# Side-chain replacements in a minibinder for a phage head closure protein

The target is a phage head closure protein from Mogibacterium, possibly a single domain of it. Its site centres on a short helix and the residues just beyond.

Target sequence: MYNEIIKLCKTTLAVDEYGNELETKPTKREVFAQIRSIRMSEFYAAATADMSPSCVAVLADYRDYEDEEVVFWNDEKYRVLRTYRKGKQLELTLSKKLKDVKK

Starting binder, 93 residues: STLNLNFINGAISPDIRREIRELARHIREVAAHGTSRQRRELIQEARDALRATDQNPDRFSEKNRQLRRLFEQIVRFLQEAQERARRLGLDNQ

Three binder helices gather around the target's hydrophobic M40, F43 and Y44, with hydrogen bonds around this patch. All structures and effects on binding are computed predictions, presumably reasonable but not measured.

## 1. S13L

With S13L in place, predicted binding falls below that of the starting design. The binder's loop serine only grazes target D50, and leucine finds no lasting partner, so it probably adds hydrophobic surface without burying it.

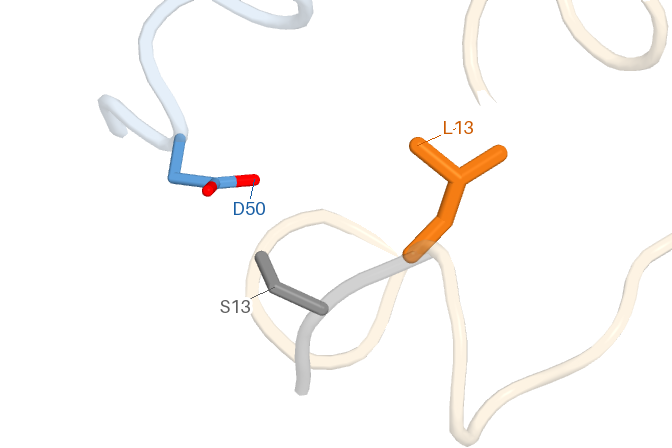
S13L beside target D50, with the old side chain gray, the new one orange and target residues blue. Throughout, dashed lines are the polar contacts of just the one model drawn; the discussion ignores those that don't recur across predictions.

## 2. E45D and T53K

Should the binder carry E45D and T53K, its affinity is expected to fall. Within helix 2, aspartate adds a hydrogen bond to the backbone of target S41, and lysine adds one to target T48. However, binder A52 and N56 lose target Y44, which may outweigh those gains.

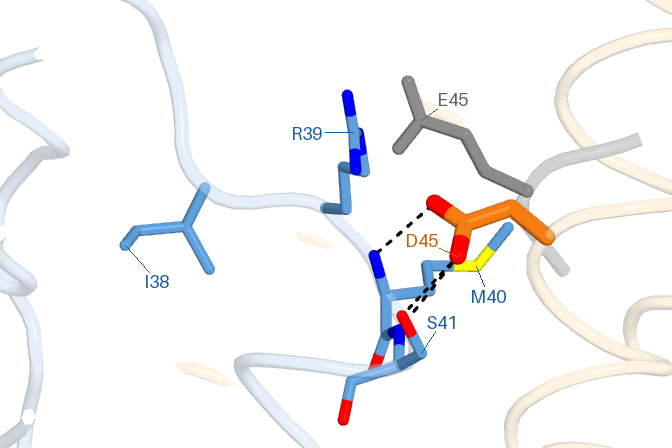
E45D with target R39, M40 and S41.

## 3. L67K

If the binder undergoes L67K, the complex is predicted to form far less readily. The helix 3 leucine rests against target Y44, whereas the variant has no reliable placement on the target. Burying a charge beside that ring is a plausible cost.

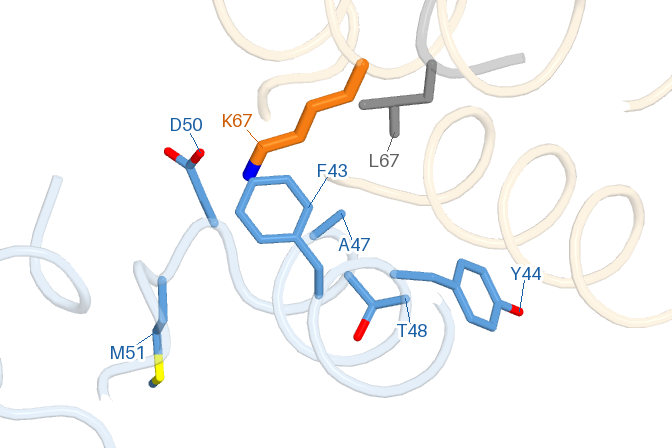
L67K with target F43, Y44 and A47.

## 4. E19Y and F71H

With E19Y and F71H in place, modelled binding falls sharply. Tyrosine in helix 1 keeps target F43 but drops the hydrogen bond to target S52. In helix 3, the more polar histidine stays on target M40 but trades Y44 for F43. Either replacement could be responsible.

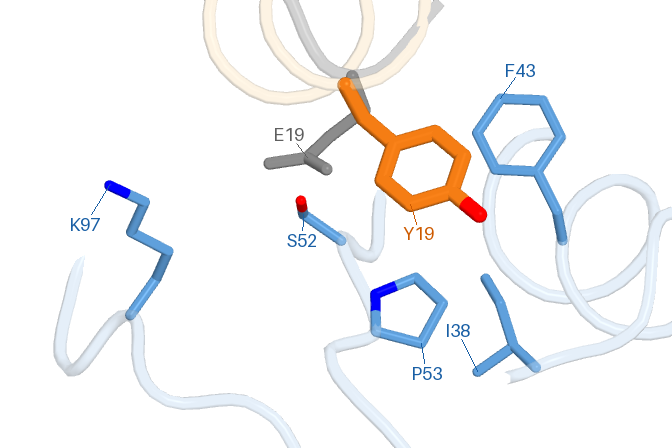
E19Y with target F43, S52 and P53.

## 5. A46K and K63P

Should the binder carry A46K and K63P, its predicted affinity drops steeply. Originally, binder A46 sits against target M40, and binder K63 hydrogen-bonds to the backbone of target A47 and T48. No dependable bound arrangement emerges. Lysine may crowd the alanine's space, while proline cannot supply those bonds and may distort helix 3.

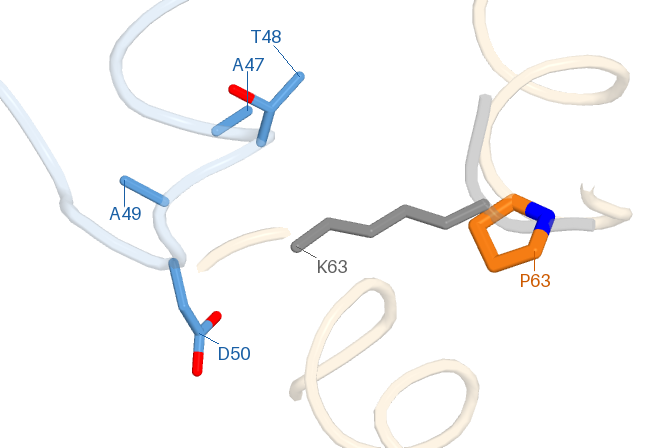
K63P laid onto the earlier design's pose, near target A47, T48 and D50.

## 6. S13H

If the binder undergoes S13H, the complex is expected to form more readily. Where serine only brushes target D50, histidine lies against target L98 and V101 and hydrogen-bonds to the backbone of K99. Its ring offers both a packing face and polar nitrogens, which may explain why it engages this target loop when leucine does not. This variant becomes the best design so far.

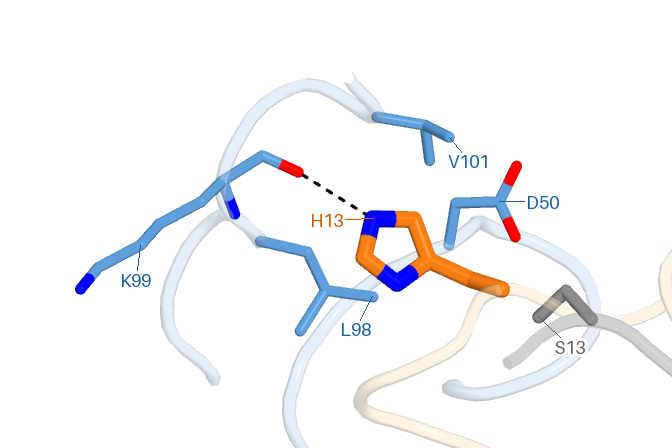
S13H with target D50, L98, K99 and V101.

## 7. E19N and F71I

With E19N and F71I added to the S13H design, predicted binding falls. Asparagine retains the hydrogen bond to target S52 but leaves F43, and isoleucine retains target Y44 but leaves M40. Both smaller side chains seem to cover less of the hydrophobic patch.

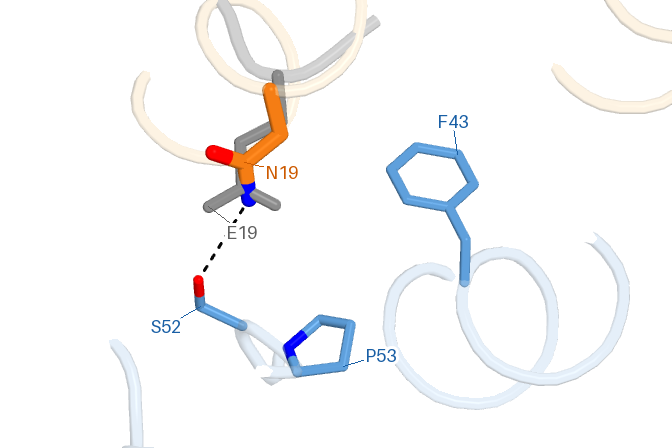
E19N with target F43, S52 and P53.

## 8. A49L and T53I

Should the binder carry A49L and T53I, its computed affinity declines. Leucine extends alanine's contact with target M40 to S41 and Y44, while isoleucine stays on Y44 as threonine does. Binder E45, A52 and K63 each lose a contact, suggesting that extra bulk on helix 2 disturbs the fit.

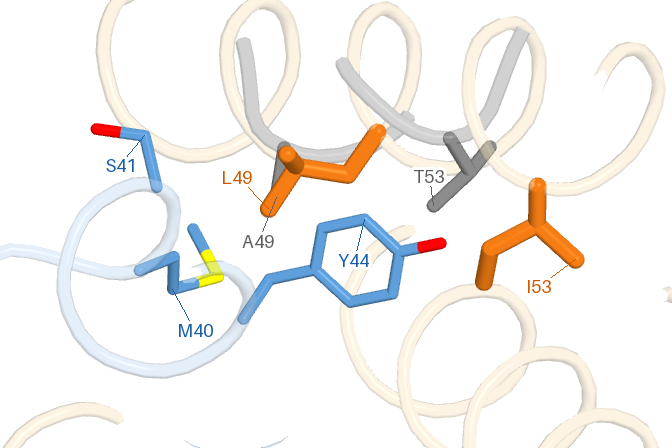
A49L and T53I with target M40, S41 and Y44.

## 9. I16T and A46Q

If the binder undergoes I16T and A46Q, the modelled complex forms far less readily. Binder I16 lies between target A47 and L98, and binder A46 meets target M40, but the variant cannot be placed with confidence. Both variants that enlarge position 46 fare badly, though neither isolates that change.

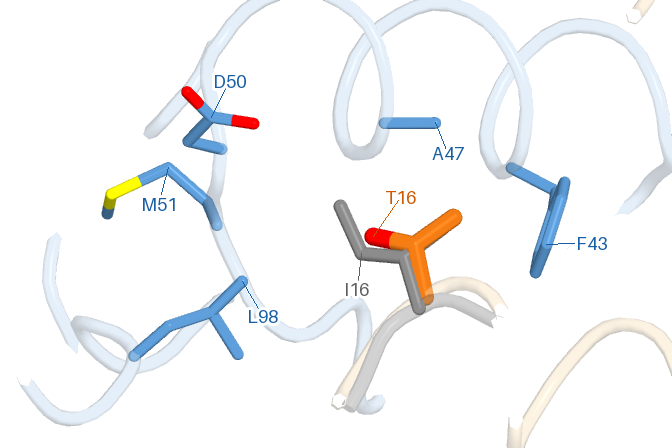
I16T laid onto the earlier design's pose, near target F43, A47 and L98.

## 10. H13M and K63S

With H13M and K63S in place, predicted binding drops a long way. Neither new side chain holds on to the target. Histidine's contacts with target L98, K99 and V101 disappear, as do lysine's backbone hydrogen bonds and the salt bridge it now makes with target D50. The two losses cannot be weighed separately.

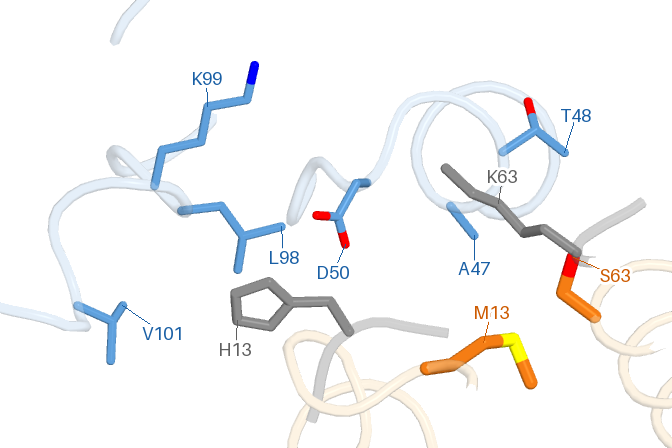
H13M and K63S with target A47, T48, D50, L98, K99 and V101.

## 11. I27H and T53I

Should the binder carry I27H and T53I, its affinity is expected to fall greatly. Histidine in helix 1 presses on target M40, which I27 only skims, and position 53 keeps target Y44. Binder L42 and E45 lose their packing against M40, so the new contact may displace established ones.

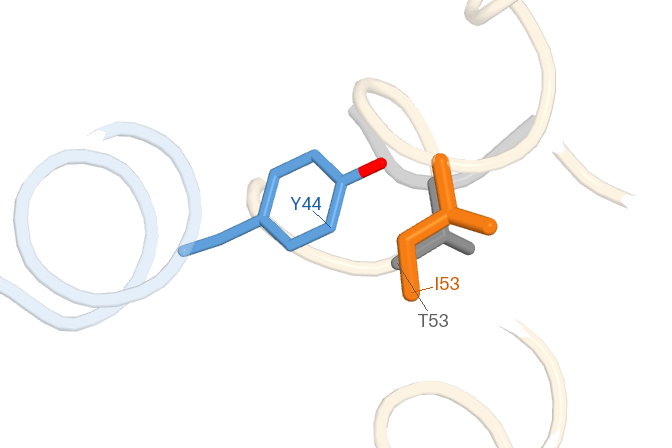
T53I beside target Y44.

## 12. L23W

If the binder undergoes L23W, the complex is predicted to form about as readily. Leucine in helix 1 hardly reaches target M40, while tryptophan spreads across target I38, R39, M40 and F43. Contacts lost by binder E19, N64 and L67 may offset this. The replacement is not kept.

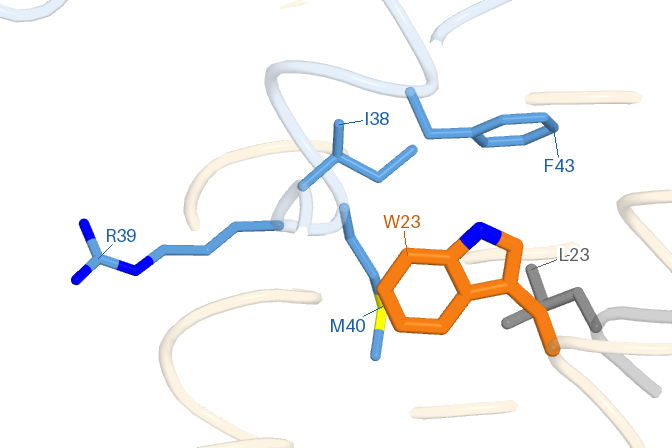
L23W with target I38, R39, M40 and F43.

## 13. P14A

With P14A in place, modelled binding stays about level. Alanine loosens proline's contact with target V101, and binder H13 loses its hydrogen bond to target K99, so neither interaction appears essential. Proline stays at the start of helix 1.

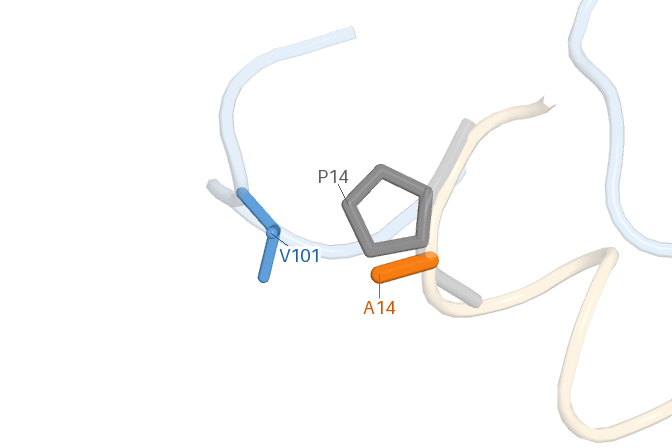
P14A beside target V101.

## 14. I16S

Should the binder carry I16S, its predicted affinity falls. Isoleucine bridges target A47 and L98, whereas the small, polar serine merely brushes target M51 and S52. Binder H13 and P14 also lose target V101, suggesting that hydrophobic bulk here steadies this end of helix 1.

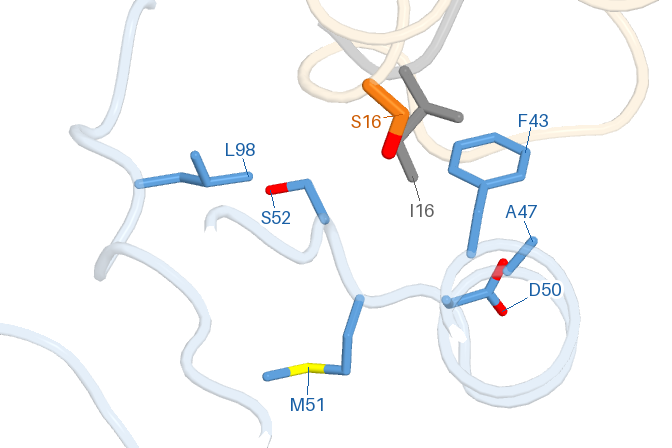
I16S with target A47, M51, S52 and L98.

## 15. I74F

If the binder undergoes I74F, the complex is expected to form about as readily. Both side chains reach target M40 from helix 3, and the ring apparently adds little to an existing hydrophobic contact. Isoleucine is retained.

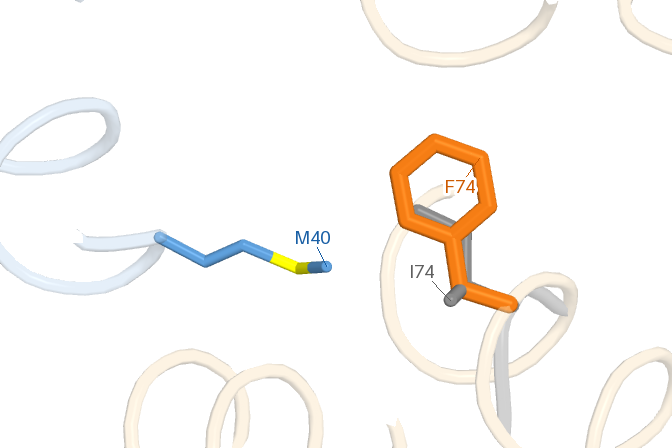
I74F beside target M40.

## 16. T53K

With T53K in place, computed binding falls sharply. Lysine keeps threonine's contact with target Y44 and adds a hydrogen bond to target T48. As in variant 2, binder A52 and N56 lose Y44. The long side chain probably disrupts the fit around the tyrosine.

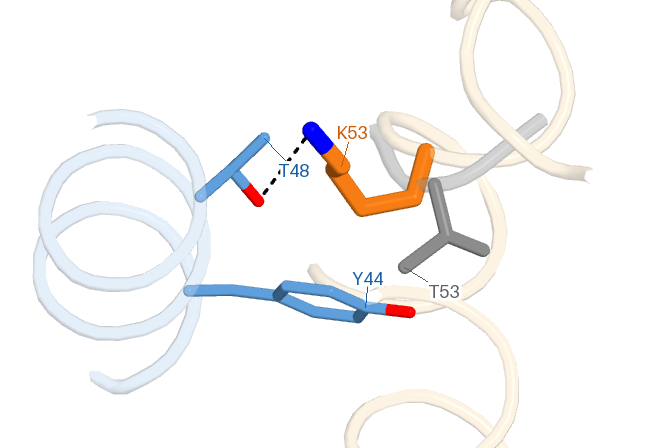
T53K with target Y44 and T48.

## 17. L67R

Should the binder carry L67R, its predicted affinity drops steeply. Leucine lies against target Y44 and A47, and the arginine variant finds no convincing bound position. Together with L67K, this suggests that a long, positively charged side chain does not suit this hydrophobic spot.

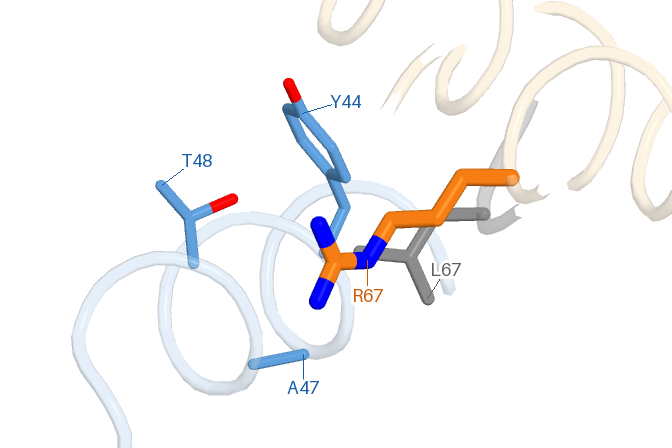
L67R laid onto the earlier design's pose, near target Y44, A47 and T48.

## 18. D15E and E19K

If the binder undergoes D15E and E19K, the modelled complex forms more readily. Glutamate, one carbon longer than aspartate, turns a glancing touch on target L98 and K99 into packing and a hydrogen bond to the K99 backbone. Lysine preserves the contacts with target F43 and S52, and adds packing and a backbone hydrogen bond at target P53. Either helix 1 replacement could drive the gain, and both join S13H in the best design so far.

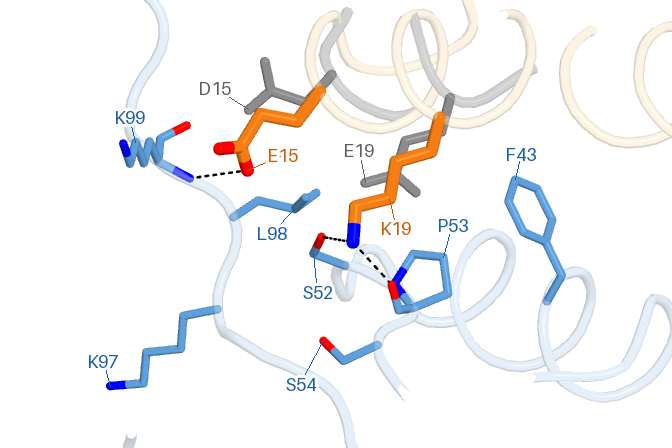
D15E and E19K with target F43, S52, P53, L98 and K99.

## 19. I27F

With I27F added to that design, predicted binding falls. Phenylalanine settles against target M40, which isoleucine scarcely reaches, but binder K19 loses target F43 and its hydrogen bond to S52. The larger ring may shift helix 1.

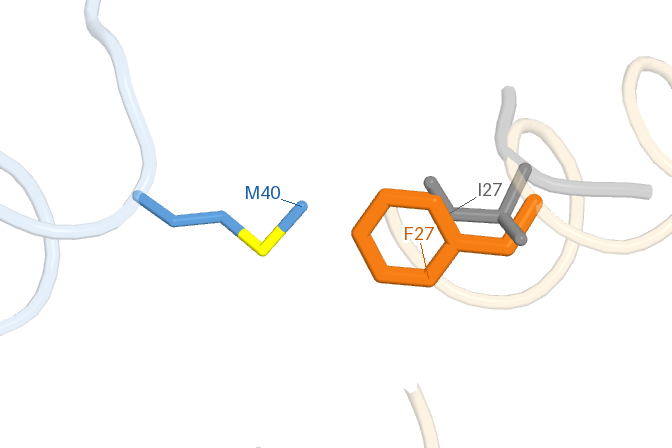
I27F beside target M40.

## The best design and what the target wants

The best design overall carries S13H, D15E and E19K. It is predicted to bind far better than the start, with a confidently modelled interface.

Final sequence: STLNLNFINGAIHPEIRRKIRELARHIREVAAHGTSRQRRELIQEARDALRATDQNPDRFSEKNRQLRRLFEQIVRFLQEAQERARRLGLDNQ

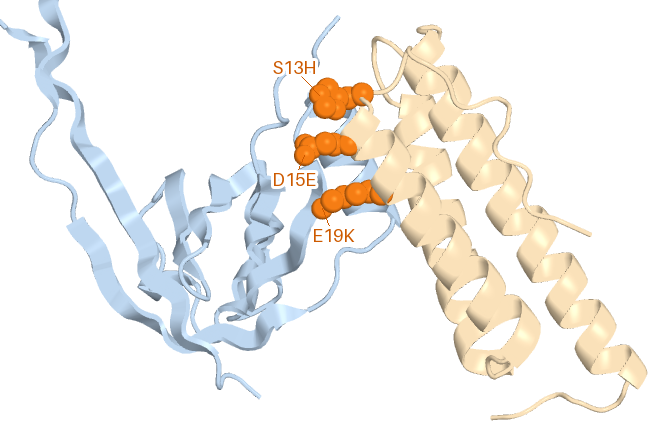
The final complex, with the target pale blue, the binder pale orange and the S13H, D15E and E19K side chains as orange spheres.

The predictions favor a close, largely hydrophobic fit around target M40, F43 and Y44. Binder I16 and I20 cover F43, while binder L42, A46, A49, F71 and I74 surround M40. Target Y44 meets binder L67, F71 and a compact T53, with hydrogen bonds to binder N56 and N64. Single replacements most clearly support hydrophobic side chains at binder positions 16 and 67, and paired ones suggest keeping 46 and 49 small and retaining K63 and F71.

The predicted gains come at the rim, from side chains that both pack and hydrogen-bond to the target's backbone. These are histidine at binder position 13 and, tested together, glutamate at 15 and lysine at 19.

The predictions disfavor long, positive side chains at binder positions 53 and 67, serine at 16, leucine at 13 and phenylalanine at 27. Larger aromatics at 23 and 74 are tolerated without benefit. A new contact is best judged alongside the existing ones it displaces.